# Antibody Fv substitutions against heme-degrading monooxygenase 2

Target, heme-degrading monooxygenase 2 from Pseudomonadota: MSYIAMNRFKVVLGKEEEFEEVWRQREGRLNEMKGYQEFRMLKGPATDDYRLYSSHTTWASEEDFIAWTKSQQFRDAHKNAGNSGTKGLMAGPPQFEGFQTVLHESV

Starting Fv: VH: QVQLVQSGAEVKKPGASVKVSCKASGYTFSIFFTHWVRQAPGQGLEWMGWIFPPFNIKNYAQKVQGRVTMTADTSTSTAYMDLRSLRSDDTAVYYCARLDFLDNVYVWGQGTTVTVSS VL: DIVMTQTPLSLSVTPGQPASISCKSSQSLLSKYGKQMLYWYLQKPGQPPQLLIYEASNRFSGVPDRFSGSGSGTDFTLKISRVEAEDVGIYYCMQSLVITVTFGQGTKVEIK

Modelled complex:
Amino acid sequence: MSYIAMNRFKVVLGKEEEFEEVWRQREGRLNEMKGYQEFRMLKGPATDDYRLYSSHTTWASEEDFIAWTKSQQFRDAHKNAGNSGTKGLMAGPPQFEGFQTVLHESV
Amino acid sequence: QVQLVQSGAEVKKPGASVKVSCKASGYTFSIFFTHWVRQAPGQGLEWMGWIFPPFNIKNYAQKVQGRVTMTADTSTSTAYMDLRSLRSDDTAVYYCARLDFLDNVYVWGQGTTVTVSS
Amino acid sequence: DIVMTQTPLSLSVTPGQPASISCKSSQSLLSKYGKQMLYWYLQKPGQPPQLLIYEASNRFSGVPDRFSGSGSGTDFTLKISRVEAEDVGIYYCMQSLVITVTFGQGTKVEIK
């Protein structure tokens, strides 16, 4: 059953469009990976200090997600993003959450 | 030059805790796994766990689960291993290592001797 | 956890003679990507481990060609065609197929 990887981003209020544009412009290589199924960047609610965003990446298995973290595609994608991509746009570090699907229903 | 440099030897009493540091240089620490492996006197290698800084995720060996915390400071390229509730059988040399072979890089730290004696 | 079993646990070799070390895993180490996730390390006295063989059969850069790895699935072998004095130490197999890493018990190689 699928594995869903999520990153929570706390985006500084007023920087939402700039954050979204960084993600629209990114060079993504997820489509080269075995088991990659879907990516979404989700805009969430605002708090007093930030707006929540969440990336949701769906993998066929946790093994496929781990293989991606060990891949050259991962290194290439994160080498540039760690430099000045979303730096200054976030109120704190991203928070990762990984989920194993235990029930799947679809149309 | 790829290097992992660990903090110095420690002597502790049972019930105390120890925190070993591991400073990386010569590679992009923040995007690779760092493993911790220990070796008791005259014994084999025992994997303790890893930390993966990009997502701040960790995986600990079952034997040390609940007593170990692994952290990373990407601003200083330093990994830490904190082992609590020390027992005499925690006496070992503790290594940090990059065990993945991506980019033709593999490296072990020099080891940190931790002695737990009553 | 995947249990890694090495045999023999100790080996005494006349210089210039071959040596062979077996490593057996409790389950197949073949990944869904076609790689045998088995690694061989040598730990010389007083040193951290050093990588010899990655993915069952590939020599790491700078490792002499007298070292070779073979095997697949659950059965793996490290061979030293002619043991030299610098080859003494403890040899470990390691698996990294799953998110937990495990080592074999080690094989001590000595010159007799």
């Amino acid at each position: 059953m699928s594995y869903i990887a999520m990153n929570r981003f706390k985006v500084v209020l007023g920087k939402e469009e700039e954050f979204e544009e960084v993600w629209r412009q990114r060079e993504g290589r997820l489509n080269e990976m075995k088991g990659y199924q879907e990516f979404r960047m989700l805009k969430g609610p605002a708090t007093d200090d930030y707006r929540l965003y969440s990336s949701h990446t769906t993998w066929a298995s946790e093994e496929d997600f781990i293989a991606w973290t060990k891949s050259q595609q991962f290194r290439d994608a994160h080498k540039n993003a760690g430099n000045s991509g979303t730096k200054g746009l976030m109120a704190g570090p991203p928070q990762f959450e990984g989920f194993q699907t235990v029930l799947h229903e679809s149309v | 030059q790829v290097q992992l440099v660990q903090s110095g030897a420690e002597v502790k009493k049972p019930g105390a805790s120890v925190k070993v540091s591991c400073k990386a240089s010569g590679y992009t620490f923040s995007i690779f796994f760092t493993h911790w492996v220990r070796q008791a006197p005259g014994q084999g290698l025992e994997w303790m766990g890893w930390i993966f800084p990009p997502f701040n995720i960790k995986n600990y060996a079952q034997k040390v689960q609940g007593r170990v915390t692994m952290t990373a400071d990407t601003s200083t390229s330093t990994a830490y291993m904190d082992l609590r509730s020390l027992r005499s059988d925690d006496t070992a040399v503790y290594y940090c290592a990059r065990l993945d072979f991506l980019d033709n890089v593999y490296v072990w730290g020099q080891g940190t001797t931790v002695t737990v004696s009553s | 956890d995947i249990v890694m079993t090495q045999t023999p646990l100790s080996l005494s070799v006349t210089p210039g003679q071959p040596a062979s070390i077996s490593c057996k895993s409790s389950q197949s180490l073949l990944s869904k990507y076609g790689k045998q996730m088995l690694y061989w390390y040598l730990q010389k006295p007083g040193q951290p481990p050093q990588l010899l063989i990655y993915e069952a059969s590939n020599r790491f850069s700078g490792v002499p060609d007298r070292f070779s790895g073979s095997g697949s699935g659950t059965d793996f072998t490290l061979k030293i065609s002619r043991v030299e004095a610098e080859d003494v130490g403890i040899y470990y197999c390691m698996q990294s197929l799953v998110i937990t890493v495990t080592f074999g018990q080690g094989t001590k190689v000595e010159i007799k």

The site centres on the target's largely helical stretch from E62 to K79, flanked by strand residues N7 and F96 and the loop around K34. All complex structures and binding effects described here are computed rather than measured.

Binder residues carry HC (heavy chain) or LC (light chain), numbered sequentially along each chain, and unprefixed residues belong to the target. Each mutant is compared with its parent, the best design so far.

## HC F33->H

HC F33, in CDR-H1, rests against T69. In this mutant, predicted recognition of the target is far better, and it becomes the parent. Histidine hydrogen-bonds to T69 and reaches K70, while HC W50 gains contact with I66. A polar ring probably suits these polar neighbours.

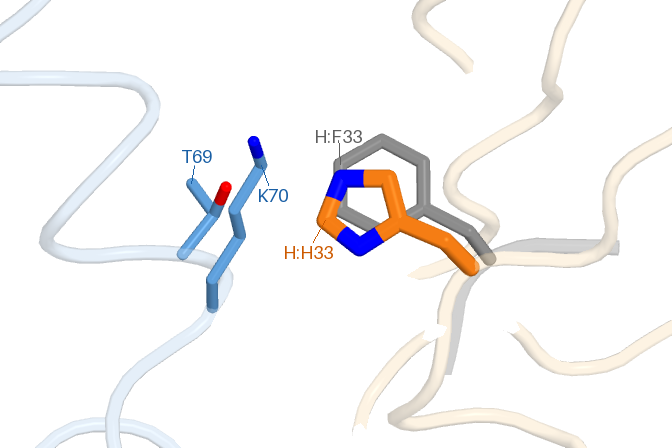
HC F33->H beside T69 and K70, with the old side chain gray, the new one orange and target residues blue. Only one of the repeated predictions is pictured each time, with dashes for its possible hydrogen bonds; the text counts only contacts that most of the models share.

## HC W50->V + HC F55->E

In CDR-H2, HC W50 touches I66, and HC F55 sits among N7, F65, W68, T69, F74 and F96. The mutant is expected to bind far more weakly than the parent. No reliable complex emerges, perhaps because a charge enters an aromatic pocket, though the smaller valine may also contribute.

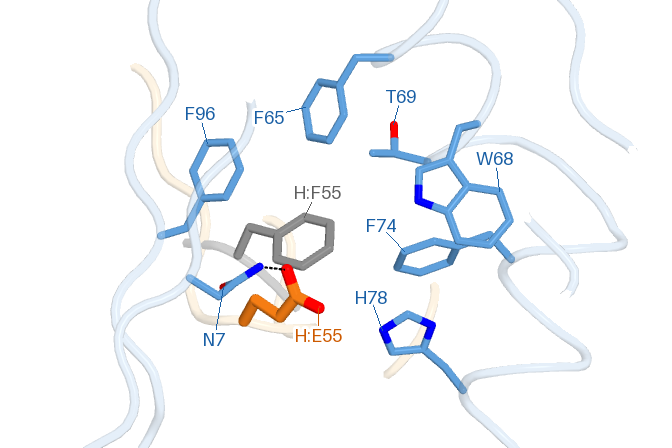
HC F55->E among F65, W68, F74 and F96.

## HC F101->S

HC F101, in CDR-H3, has no stable target contact. The substitution weakens predicted binding. Serine makes none either, but the hydrogen bond from HC H33 to T69 disappears, suggesting an indirect effect.

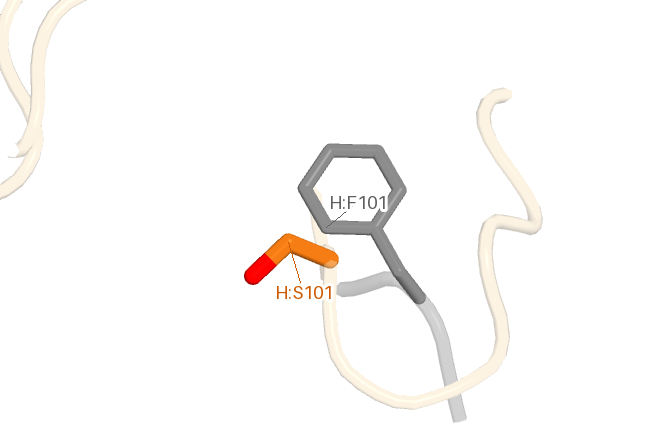
HC F101->S, with no target residue near enough to draw.

## LC Y33->Q

LC Y33, in CDR-L1, lies against K34 and hydrogen-bonds to its backbone. The change decreases computed affinity. Glutamine only grazes M33, K34 and A67, probably lacking the ring's reach and packing surface.

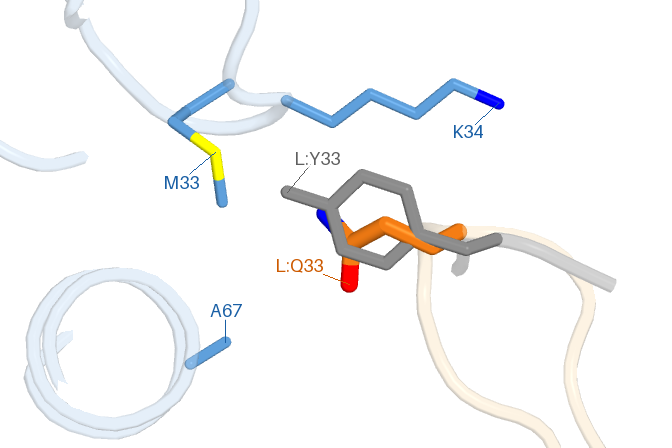
LC Y33->Q near M33, K34 and A67.

## HC S30->Y + HC F52->T

HC S30, in CDR-H1, skims A81, while HC F52, in CDR-H2, presses on T69 and F74. Modelled recognition is far poorer in this mutant. It docks unconvincingly, plausibly through lost aromatic packing, although the two effects cannot be separated.

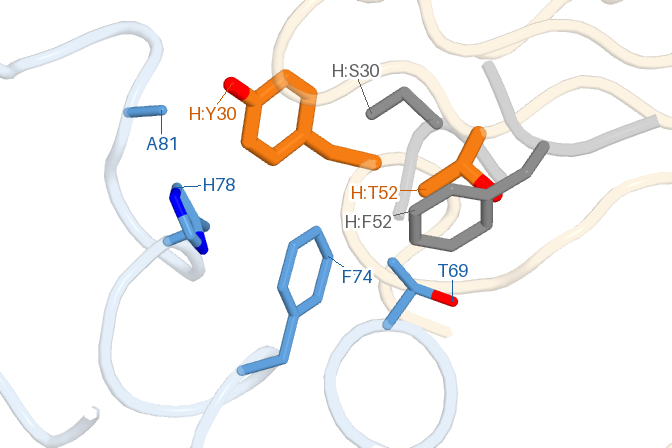
HC S30->Y + HC F52->T with T69, F74, H78 and A81.

## HC H33->Y + LC I99->F

HC H33 hydrogen-bonds to T69 and touches K70; LC I99, in CDR-L3, meets E62, E63 and I66. Binding is expected to be weaker than the parent's. Tyrosine keeps the histidine's contacts, phenylalanine trades E63 for F65, and HC W50 loses I66. The added bulk may displace neighbouring packing.

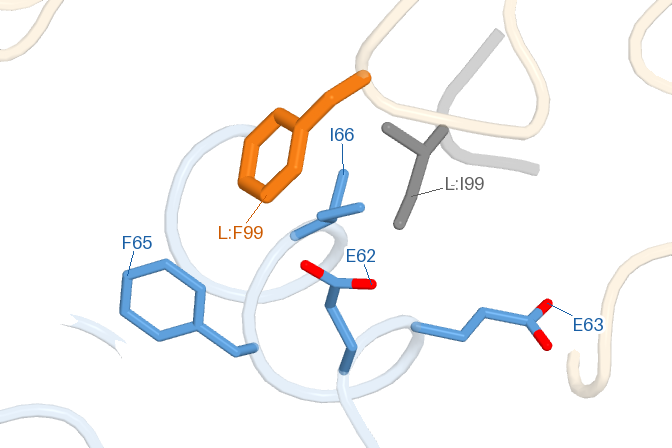
LC I99->F beside E62, E63, F65 and I66.

## HC S30->F + HC I57->M

HC S30 just reaches A81, and HC I57, in CDR-H2, contacts F65 and F96. The pair weakens modelled binding. Both new side chains pack against the same partners, but HC H33 loses K70 and its T69 hydrogen bond, and HC W50 loses I66. These losses may outweigh a new salt bridge between HC D100 and R75.

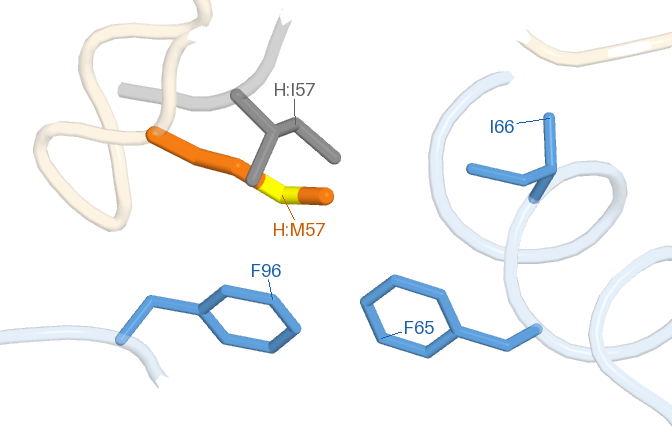
HC I57->M against F65, I66 and F96.

## HC S30->N + HC F55->R

HC S30 lies at the rim near A81, whereas HC F55 fills the aromatic pocket. Together the changes sharply decrease predicted affinity. The complex is uncertain; arginine's charge probably suits the pocket poorly, though asparagine is not tested alone.

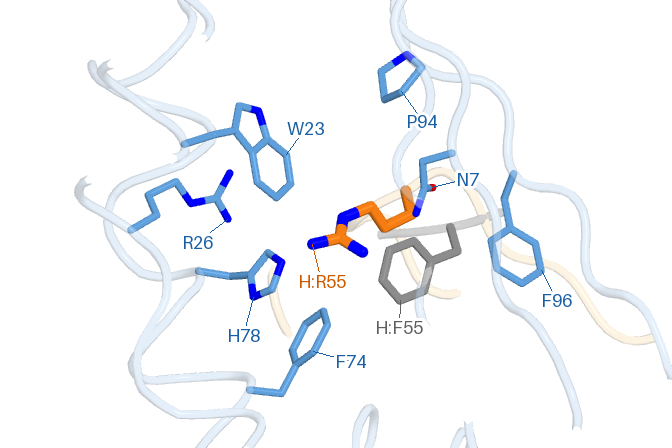
HC F55->R near N7, W23, R26, F74 and F96.

## HC F52->E

HC F52 covers T69 and F74. With glutamate there, computed recognition is far poorer. No dependable binding arrangement is found, presumably because a carboxylate is costly to bury and cannot replace the ring's packing.

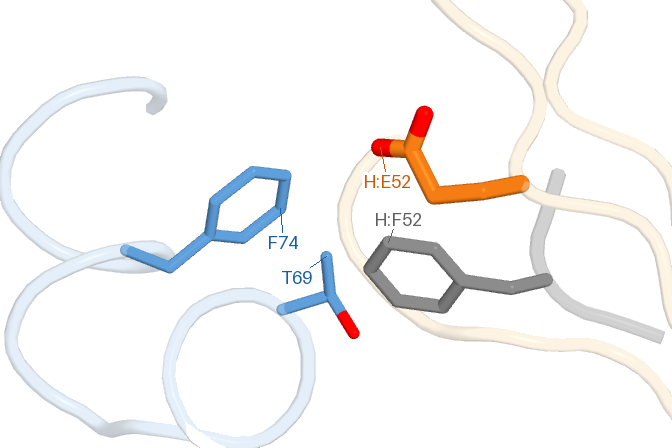
HC F52->E beside T69 and F74.

## LC I99->L

LC I99 leans on E62, E63 and I66. The mutant is predicted to bind far more weakly than the parent. Its placement on the target is unresolved. Side-chain branching may matter, but the contacts do not explain so large an effect.

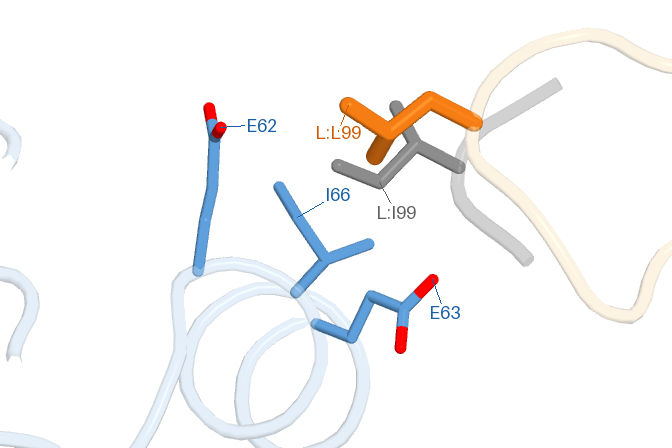
LC I99->L with E62, E63 and I66.

## HC F52->Y

This substitution adds a hydroxyl to the ring facing T69 and F74. It greatly weakens predicted binding. With no reliable complex to inspect, one inference is that the site has no room or partner for a polar tip.

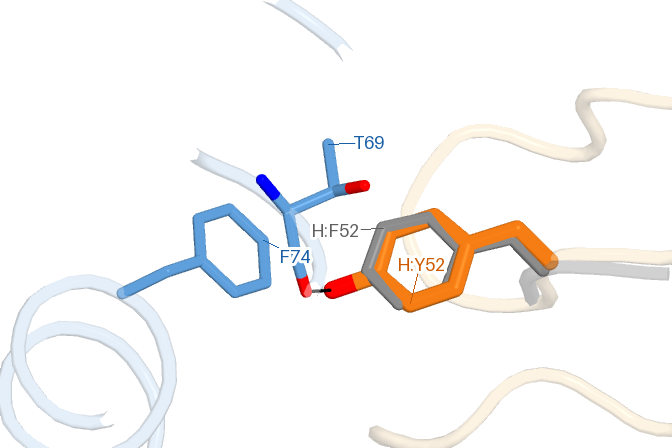
HC F52->Y next to T69 and F74.

## HC P54->I

HC P54, in CDR-H2, touches F74. The change increases computed affinity and is carried forward. Isoleucine settles against H78 and HC I31 picks up F74, although HC F55 loses N7. A larger aliphatic side chain probably covers this end of the helix better.

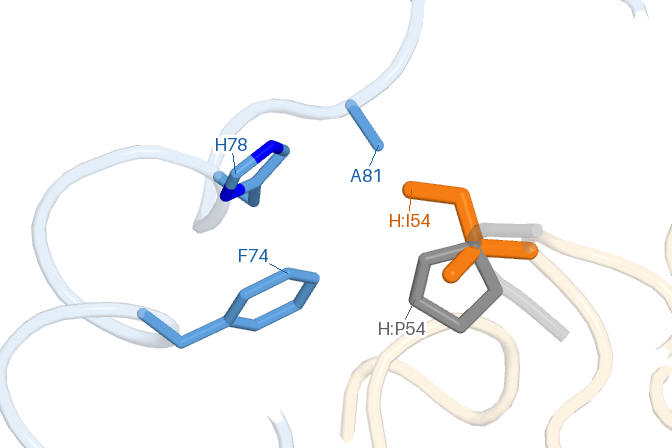
HC P54->I near F74, H78 and A81.

## LC Y33->K

LC Y33 now contacts M33 and K34, still bonding to the K34 backbone. Predicted recognition is far poorer with lysine. It holds no lasting contact. Like glutamine it lacks the ring, and repulsion from K34 may add to the cost.

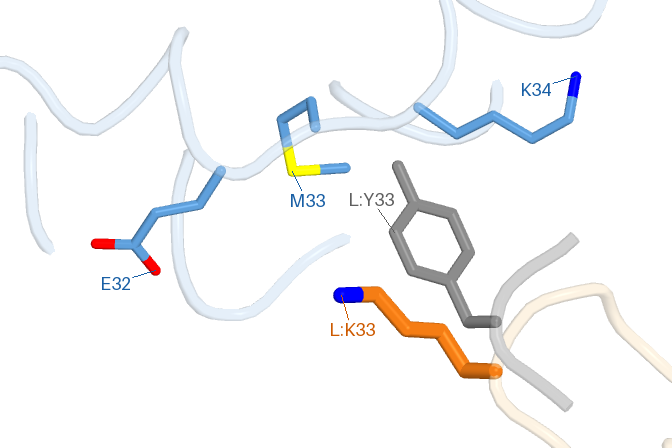
LC Y33->K by E32, M33 and K34.

## HC I57->F + HC L102->N

HC I57 meets F65 and F96, and HC L102, in CDR-H3, lies along R75. The mutant is expected to bind more weakly than the parent. Phenylalanine adds I66, and asparagine hydrogen-bonds to R75 and the K70 backbone. However, T69 loses its bond to HC H33 and its packing with HC F55, which may offset those gains.

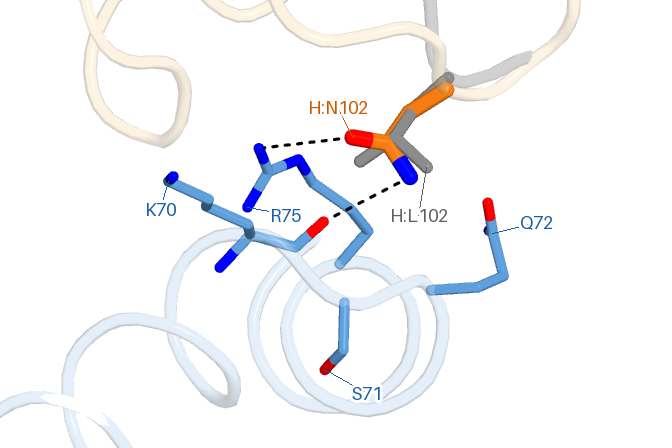
HC L102->N with K70, S71, Q72 and R75.

## HC F101->S + LC S96->D

HC F101 has no persistent contact, and LC S96, in CDR-L3, only brushes K70. The pair strengthens predicted binding, and both substitutions enter the parent. Aspartate forms a salt bridge with K70, while HC S101 stays unengaged and HC H33 loses its T69 hydrogen bond. Since HC F101->S alone was unfavourable in an earlier parent, the salt bridge is the likelier source of the gain.

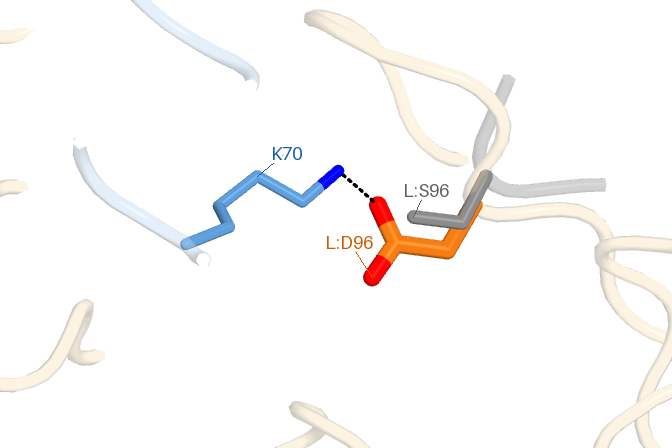
LC S96->D beside K70.

## LC D96->Q

LC D96 pairs with the charge of K70. The change decreases modelled affinity. Neutral glutamine scarcely reaches the lysine, and LC V98 loses E63, supporting a role for the salt bridge.

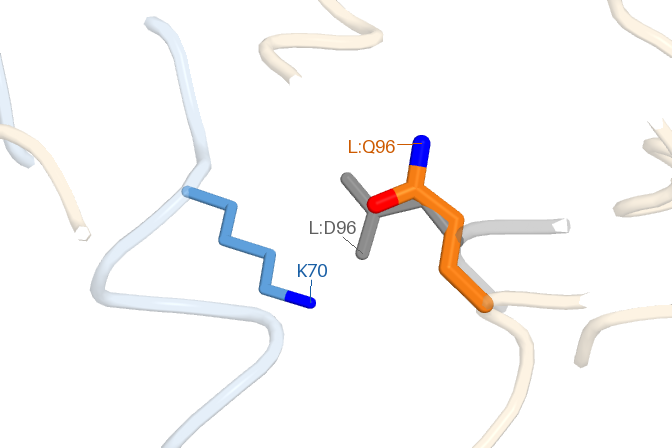
LC D96->Q near K70.

## HC F55->S + LC D96->Y

HC F55 nestles among F65, W68, T69, F74 and F96, while LC D96 bridges to K70. Computed recognition is far poorer in this mutant. It has no convincing docked position, plausibly because pocket filling and charge pairing are removed together.

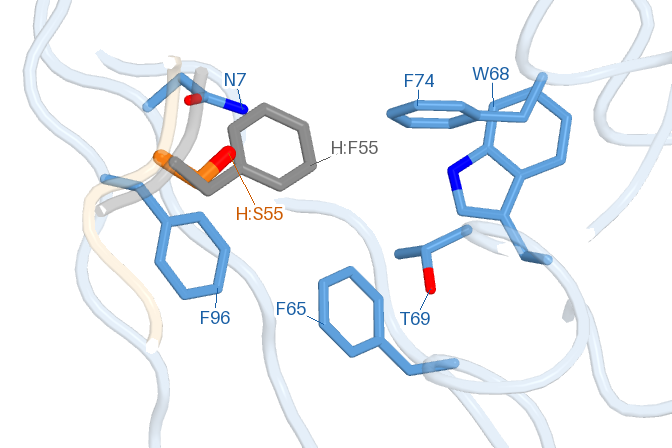
HC F55->S amid F65, W68, F74 and F96.

## HC F52->R + HC L102->T

HC F52 contacts T69 and F74, and HC L102 spans S71, Q72 and R75. Binding is expected to be far weaker than the parent's. The complex is unresolved, as with every other replacement of HC F52, though threonine may share responsibility.

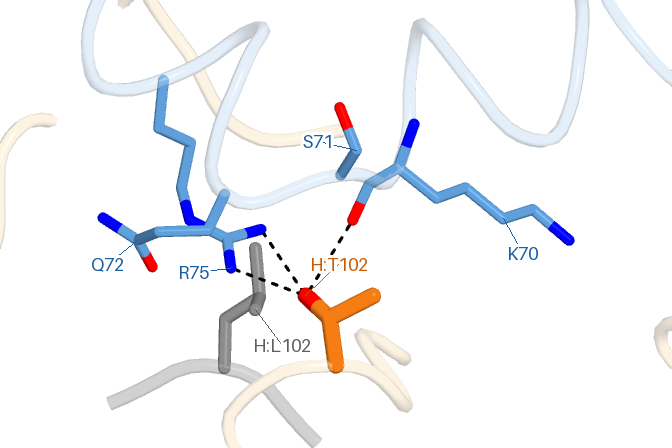
HC L102->T beside K70, S71, Q72 and R75.

## HC F33->H + HC P54->I + HC F101->S + LC S96->D

The best design carries these four substitutions. Its interface is modelled with confidence, and its predicted binding is far better than that of the starting Fv.

Final Fv: VH: QVQLVQSGAEVKKPGASVKVSCKASGYTFSIFHTHWVRQAPGQGLEWMGWIFPIFNIKNYAQKVQGRVTMTADTSTSTAYMDLRSLRSDDTAVYYCARLDSLDNVYVWGQGTTVTVSS VL: DIVMTQTPLSLSVTPGQPASISCKSSQSLLSKYGKQMLYWYLQKPGQPPQLLIYEASNRFSGVPDRFSGSGSGTDFTLKISRVEAEDVGIYYCMQDLVITVTFGQGTKVEIK

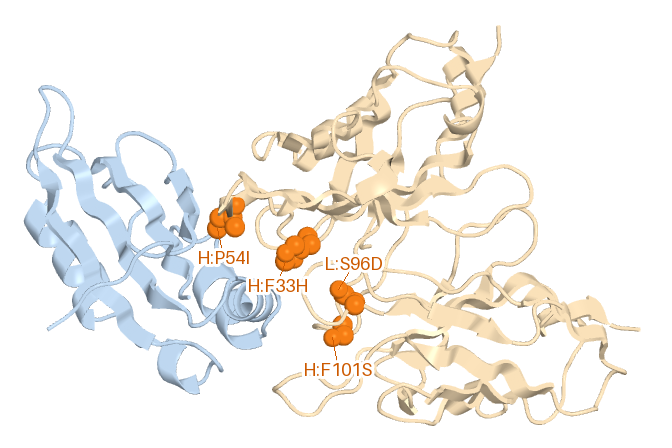
The final complex, with the target pale blue, the binder pale orange and side chains that differ from the start as orange spheres.

The predictions favour a hydrophobic CDR-H2 core, with phenylalanine at HC 55 in the pocket of F65, W68, F74 and F96, and phenylalanine at HC 52 against T69 and F74. Around them, HC W50 covers I66, HC I54 meets H78, and HC I57 touches F65 and F96.

At the polar margins, they favour histidine at HC 33 by T69 and K70, although its hydrogen bond is absent from the final model. They also favour aspartate at LC 96 opposite K70, tyrosine at LC 33 on the K34 loop, and isoleucine at LC 99 by I66. Salt bridges from HC D100 to R75 and from LC K32 to D64 are present but untested.

The models argue against replacing HC F52, even with tyrosine, and against leucine at LC 99, loss of the LC Y33 ring or neutralising LC D96. Charged or small residues at HC 55 also look unfavourable, though they appear only in paired substitutions. Extra contacts are no assurance of better predicted binding when existing packing is lost in exchange.